Interviewer: What is the target, and where does the binder sit?

Designer: It is a DUF2533 domain-containing protein from Bacillales. The site spans helices and a loop, with acidic, basic and hydrophobic patches, and the binder is a nanobody. All structures and binding outcomes here are computed predictions, not measurements.

Interviewer: The target sequence is: MSVHHALTEHAKKLNTRITRFLELDAKREAFIEEALSLSKAGKAFSTEKINEVTEEINQLARQGIVPSRKLVTAEMVEEYAGRTK

The starting nanobody is: QVQLVESGGGLVQAGGSLRLSCAASGLFLLLAAVAWFRRAPGKEREFVAAIRVSSGSTYYADSVKGRFTISRDHAKNTVSLQMNSLRPEDTAVYYCAADLGGNYFSHDRESAYDYWGQGTRVTVSA

Predicted starting complex, target first:
């Protein structure tokens, strides 16, 4: 009973961490797509929201199991938008 | 420790269909971007399709759009490539590759992928 409860709680913590990562990664991707849409339209864009989420992912990644993500620069966004039109 | 194993290759007539599968051990594909690349005889390896497994976002080379579908199966820790309306030009060794490094902007480049399978052969006869 006690060992089973401890294993279940460990599994819940890992599942919670993975679930949180998936939520954050999807949010980051949505902000990247927003920046790409603006760039393709020739409008001003910012990577600030992307990188706020990136830092949050990286804090989570320090706990293990989930990967980190790279910071996104405006150059990366513009280069990708230019070749994916 | 990390292994990617492709399966599902074989011989098929033009116009036919084939489904490739990429299974991972030592790695949760849920956390990765996964791509298929292919190498035809005498040619360099080229991008076919990619999926960011977490979000389900997909990308395709122009030559396969509308004919190939990349998909994920979280329960089996696999990614699959459904290949329809096959042409002799699709004849190649197909490779599965995985990226945990978050190379969002280079999903179509070999250099984005650190883990590679050994490949599965697809032959499309006229």

How do they meet?

Designer: Numbering runs sequentially along each chain, not by an antibody scheme. The binder's CDR1 lies against target F21, L22, V66 and P67, and CDR2 faces the acidic D25 and E29. CDR3 reaches the target's loop at R69 to V72 and its helices around I32 and Y80. Replacements are always in the binder, and the contact partners I name are always in the target.

Interviewer: The start is our working design, then. Is a mutant with Y104→M and F105→I in CDR3 predicted to bind less well?

Designer: Yes, far less well. Y104 lies against target E29 and I32 and hydrogen-bonds to E33, while F105 nestles among I32, V72, M76, V77 and Y80. The mutant cannot be placed reliably, so I can neither describe new contacts nor divide the blame.

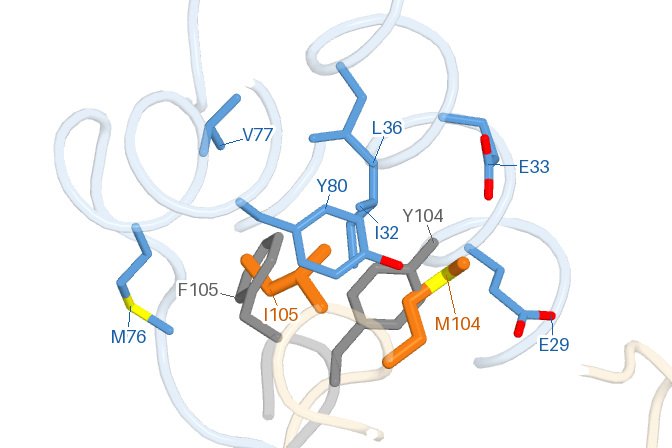
Y104→M and F105→I near target E29, I32, E33 and Y80, with old side chains gray, new ones orange and target residues blue. Dashes in these pictures mark polar contacts in a single prediction; only those that persist from model to model count as bonds in the text.

Interviewer: Would ordering S57→W, in CDR2, give me a better binder?

Designer: No, an equivalent one is predicted. Serine hydrogen-bonds to target E29, whereas tryptophan only grazes E29 and E33. That bond seems dispensable, but the ring offers no advantage, so serine stays.

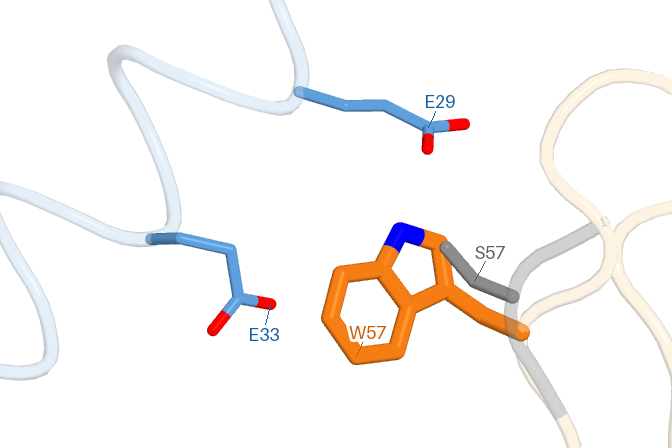
S57→W beside target E29 and E33.

Interviewer: Are Y104→K and D108→Y, both in CDR3, expected to increase affinity?

Designer: No, a large decrease is expected. Lysine still meets target I32 and forms salt bridges with E29 and E33, but position 108 trades its salt bridge to R83 for a hydrogen bond and packing. Binder N103 and the F105 backbone also lose their bonds to K70 and R83, respectively. The new charge pairs apparently cannot cover the losses.

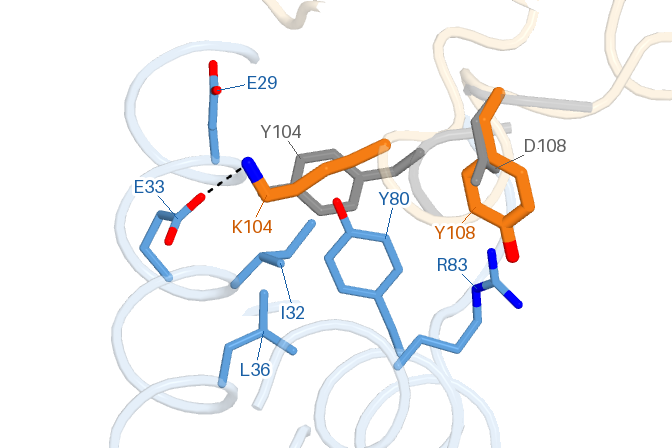
Y104→K and D108→Y with target E29, I32, E33 and R83.

Interviewer: In your opinion, does S57→T push affinity up or down?

Designer: Neither way, by the prediction. Threonine retains a hydroxyl and the hydrogen bond to target E29, and its extra methyl seems to add nothing. The working design stands.

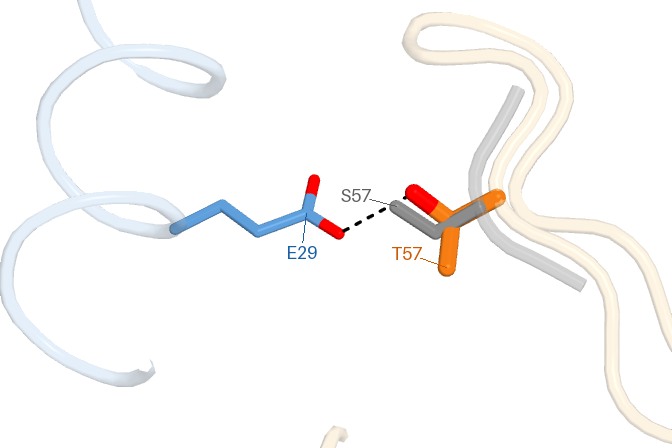
S57→T next to target E29.

Interviewer: Do L31→K in CDR1 and F105→K impair binding?

Designer: Yes, predicted binding is severely impaired. L31 rests on target F21, V66 and P67, so both replacements put a charge where a nonpolar side chain meets a hydrophobic surface. Burying those charges is probably costly, though there is no dependable bound structure to inspect.

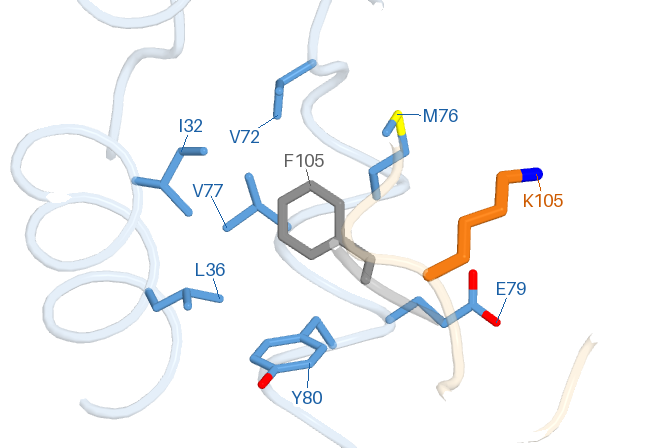
F105→K among target I32, V72, M76, V77 and Y80.

Interviewer: Does the mutant with only F105→D bind less well than the working design?

Designer: Yes, far less well in the prediction, which finds no trustworthy placement. This isolates position 105. Aspartate is short and charged, and presumably cannot stand in for a ring in the hydrophobic pocket around target I32, M76 and V77.

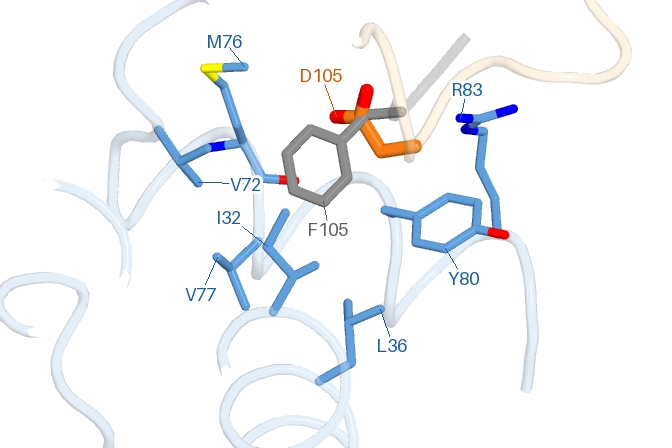
F105→D with target I32, L36, M76, V77 and Y80.

Interviewer: Would ordering R52→Y in CDR2 with Y104→A get me a better binder?

Designer: No, a worse one is predicted. R52's salt bridge with target E29 gives way to a glancing touch. Alanine at 104 loses the hydrogen bond to E33 and only brushes I32 and Y80. Either loss on this acidic helix could be responsible.

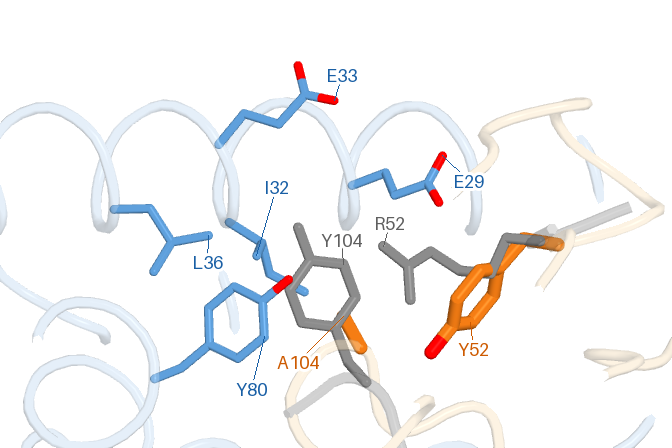
R52→Y and Y104→A near target E29, I32, E33 and Y80.

Interviewer: Should I expect higher affinity from N103→S and S106→A in CDR3?

Designer: No, expect a decrease. N103 hydrogen-bonds to target K70, and the shorter serine finds no lasting partner. Position 106 has no consistent contact before or after.

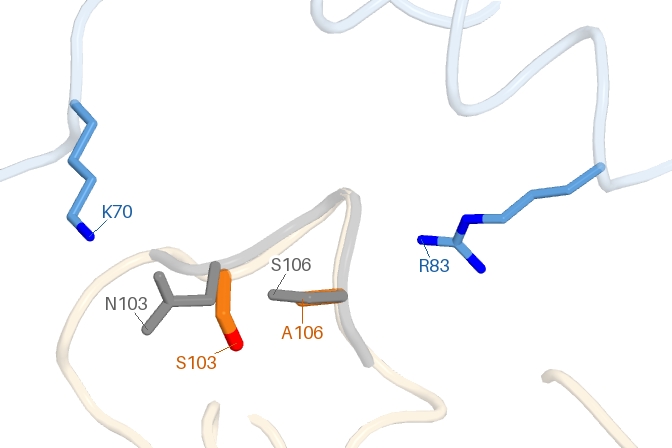
N103→S and S106→A with target K70 and R83.

Interviewer: Which way does S106→A alone move affinity?

Designer: In neither direction, as modelled, so it is not kept. Alanine just skims target R83, and binder F105 picks up L36. That points to N103→S as the likely cause of the previous decline.

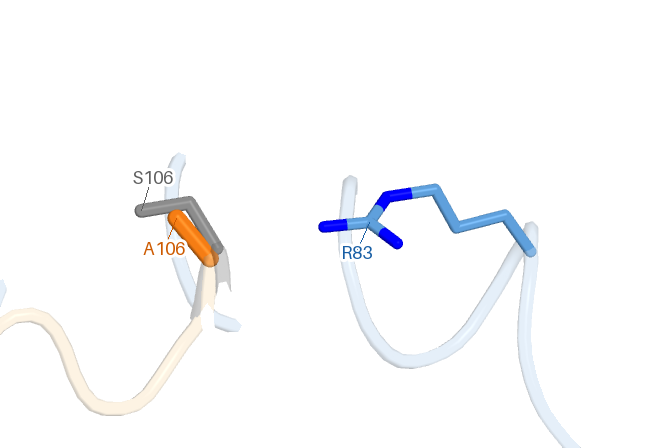
S106→A beside target R83.

Interviewer: Is binding impaired by S55→N in CDR2 together with F105→Q?

Designer: Yes, greatly, in the prediction, and no convincing complex emerges. S55 normally hydrogen-bonds to target E29. Glutamine is uncharged but polar, so it probably suits the pocket at 105 poorly, although S55→N may contribute.

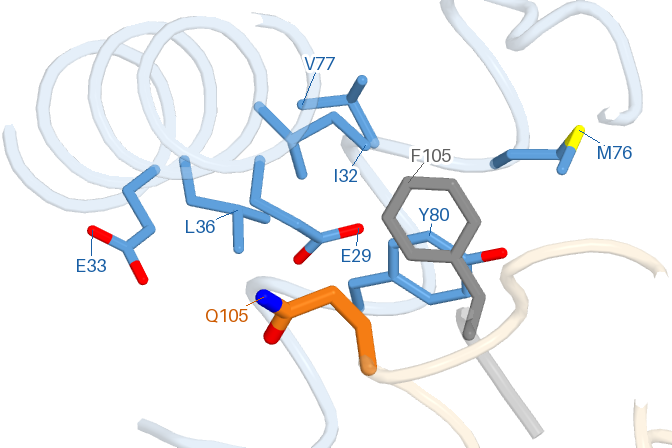
F105→Q among target I32, L36, M76, V77 and Y80.

Interviewer: Does a mutant with F105→I and R109→D, also in CDR3, bind less well?

Designer: Yes, computed binding is far weaker, again without a reliable placement. R109 forms a salt bridge with target E79, which aspartate could repel. Isoleucine is hydrophobic, but branches close to the backbone and may fit the pocket badly. Both mutants containing it have a second replacement, so that remains a guess.

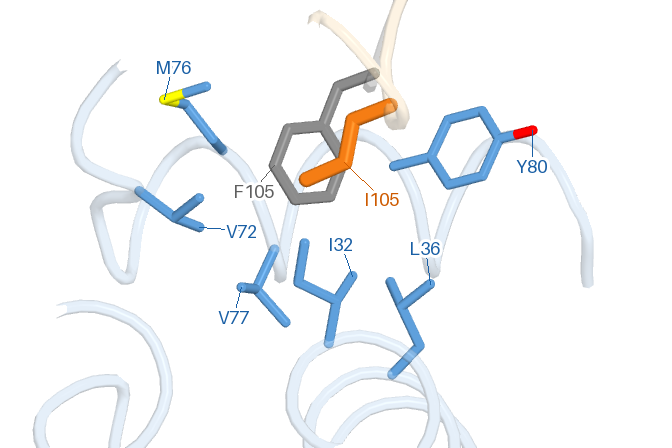
F105→I with target I32, V72, M76, V77 and Y80.

Interviewer: Would N103→T be a better binder to order?

Designer: No, it is predicted to be worse. The hydrogen bond to target K70 dwindles to a faint touch, although binder Y104 gains contact with L36. Like serine, threonine may lack the reach of asparagine's amide.

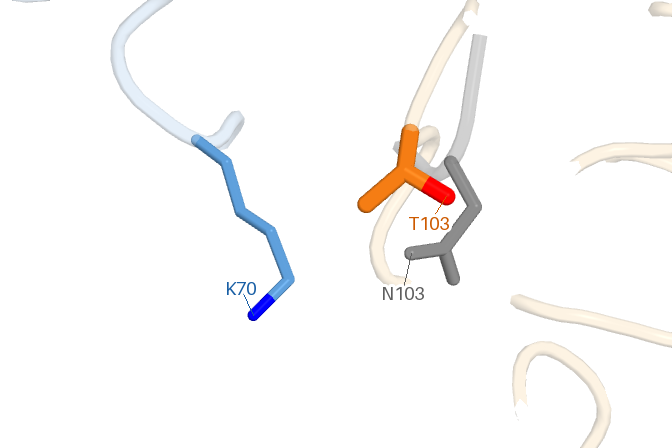
N103→T next to target K70.

Interviewer: Are S57→R and N103→D expected to raise affinity?

Designer: Yes, an increase is expected, and both enter the working design. Hydrogen bonds become salt bridges: R57 pairs with target E29 while leaning on E33, and D103 pairs with K70. Matching the local charges is a plausible reason, but neither replacement can be credited separately.

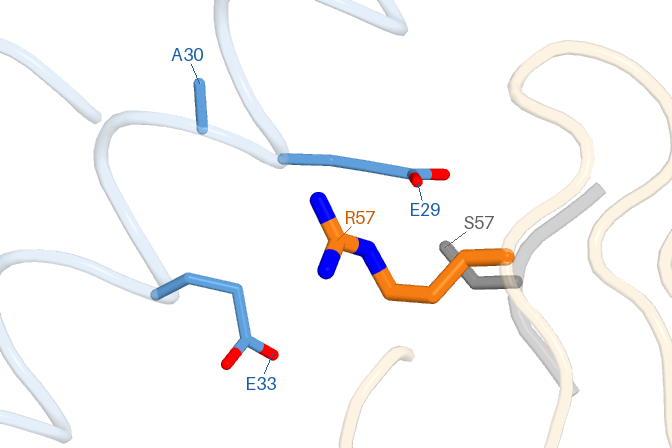
S57→R with target E29, A30 and E33.

Interviewer: From there, do you think Y104→L and R109→Y push affinity up or down?

Designer: Down, in the prediction. Leucine holds on to target I32 but gives up tyrosine's contact with E29 and hydrogen bond to E33. Tyrosine at 109 removes a positive charge near R83, yet hardly engages R83 or E79. Neither is carried forward.

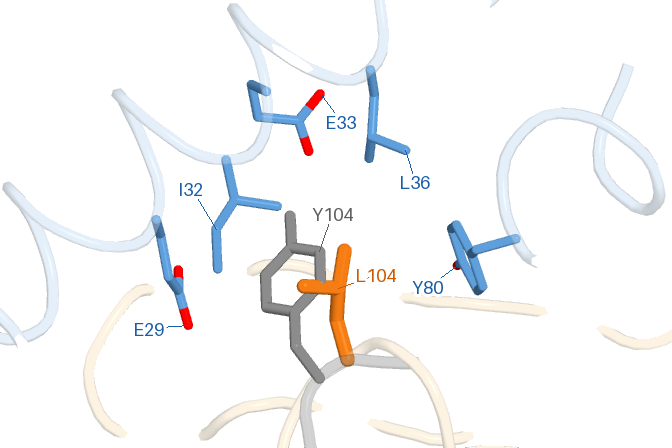
Y104→L near target E29, I32 and E33.

Interviewer: Do S54→R in CDR2 and F105→L impair binding?

Designer: No, they improve predicted binding, and both are kept. Where serine only hydrogen-bonds to target D25, arginine lies along L22, D25 and A26 and forms salt bridges with D25 and E29. Binder R52 and R57 also gain bridges to E33. Leucine preserves phenylalanine's pocket contacts, so an aromatic ring is not essential here. The new contacts suggest R54 drives the gain, but this pair cannot establish that.

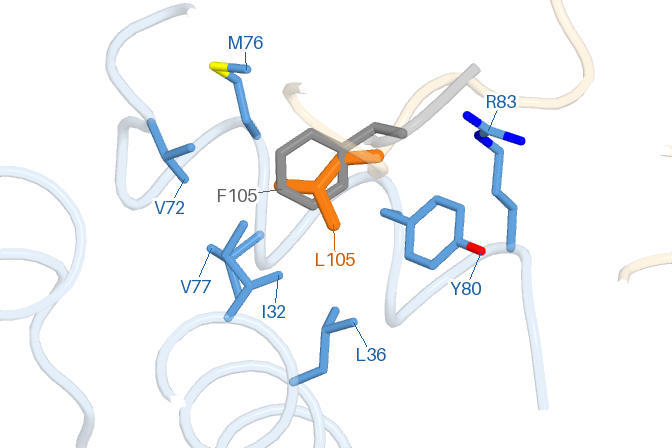
F105→L among target I32, L36, V72, M76, V77 and Y80.

Interviewer: Does the reversal D103→N bind less well than this working design?

Designer: No, it is predicted to bind better, so asparagine returns. In this background D103 rests against target K70 and M76 without its salt bridge. Asparagine only brushes K70, while binder Y104 gains packing against I32. Shedding an unpaired charge may help, but the contacts do not clearly explain the gain.

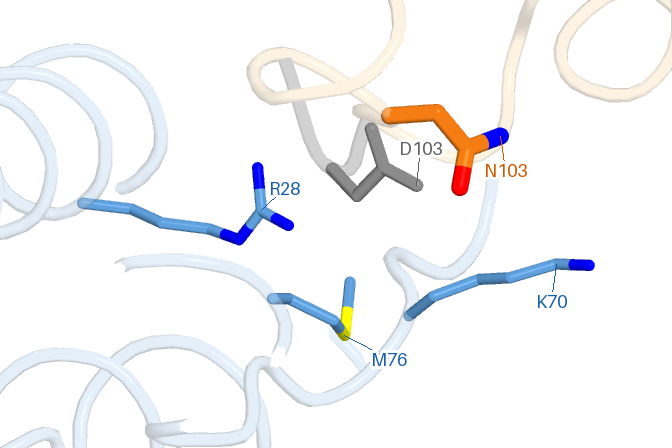
D103→N with target R28, K70 and M76.

Interviewer: Would ordering R57→H with L100→D in CDR3 improve on what I have now?

Designer: No, a far worse binder is predicted. Histidine loses the salt bridge to target E33 and scarcely reaches E29. Aspartate keeps leucine's contact with P67 and backbone bond to R69, but sets a charge against nonpolar proline. Binder Y104 also loses the hydrogen bonds it now makes to D25 and R69, so the damage may be spread out.

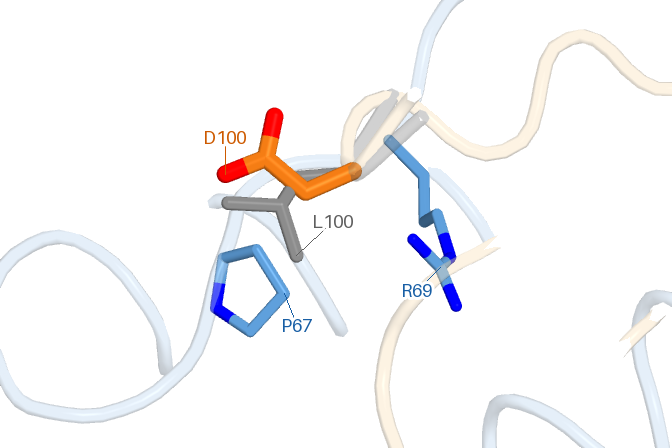
L100→D beside target P67 and R69.

Interviewer: Is an increase in affinity expected from R54→S with G101→S in CDR3?

Designer: No, a large decrease is. Serine at 54 surrenders the salt bridges to target D25 and E29 and most of the packing. At 101, glycine's bond to the K70 backbone gives way to light touches on S68, R69 and K70, and binder G102 loses its backbone bond to R28. Glycine may permit a loop shape that serine disfavors, though the two effects cannot be separated.

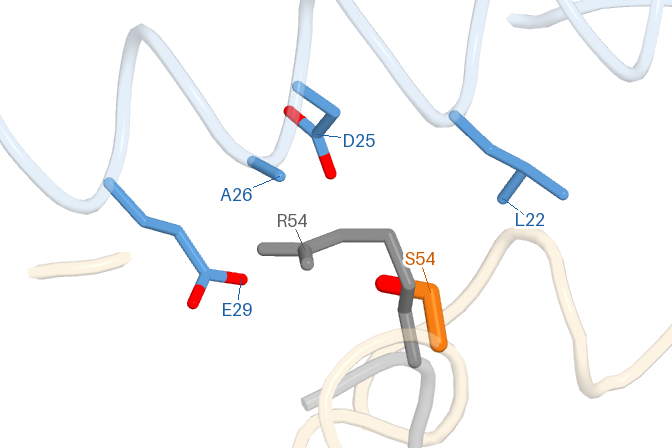
R54→S with target L22, D25, A26 and E29.

Interviewer: What is your view of L31→M with R109→Y: up or down?

Designer: Neither, it seems from the prediction. Methionine keeps leucine's contacts and adds target I18 and V66. Tyrosine exchanges the salt bridge with E79 for hydrogen bonds to E79 and R83. These may be neutral changes or may cancel out, and the working design stays.

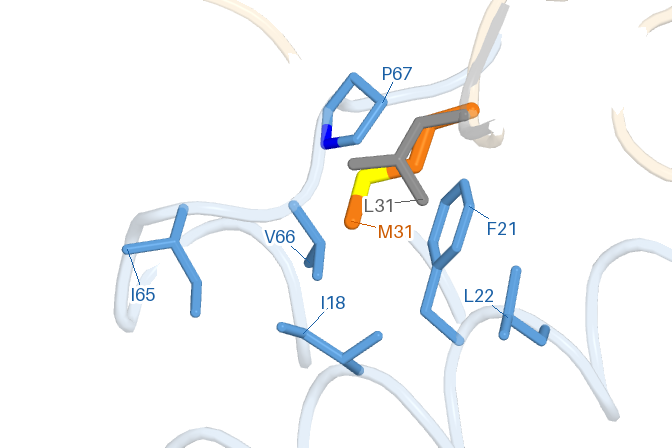
L31→M near target I18, F21, V66 and P67.

Interviewer: Which design comes out best overall?

Designer: The one carrying S54→R, S57→R and F105→L, with asparagine restored at 103. It is predicted to bind far better than the start, with a confidently modelled interface. Its sequence is: QVQLVESGGGLVQAGGSLRLSCAASGLFLLLAAVAWFRRAPGKEREFVAAIRVRSGRTYYADSVKGRFTISRDHAKNTVSLQMNSLRPEDTAVYYCAADLGGNYLSHDRESAYDYWGQGTRVTVSA

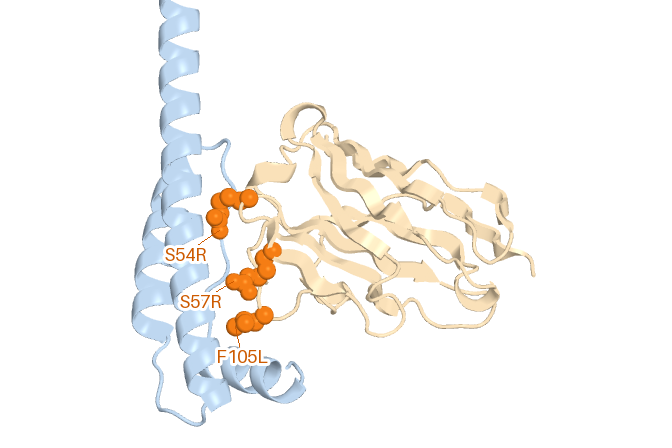
The whole final complex, with the target pale blue, the binder pale orange and side chains that differ from the start as orange spheres.

Interviewer: So what does this target want from a binder?

Designer: The predictions favor a positive CDR2, with arginines at binder positions 52, 54 and 57 facing target D25, E29 and E33. They favor leucine or phenylalanine at 105, in the pocket of target I32, M76, V77 and Y80. Beside it they favor tyrosine at 104, which both packs and hydrogen-bonds, though it is only ever replaced alongside another residue.

Along the target's loop, the favored binder has a hydrophobic side chain at 31, leucine at 100, glycine at 101 and asparagine at 103. It also keeps aspartate at 108 opposite target R83. Binder position 106 tolerates alanine.

The clearest thing to avoid is a charged side chain at 105, and probably a polar one or isoleucine too. The predictions also disfavor serine or threonine at 103 and, on the evidence of paired replacements, charges at 31 or 100 and the removal of CDR2's arginines. Added salt bridges go with better predicted binding when the hydrophobic contacts and the binder's Y104 stay in place.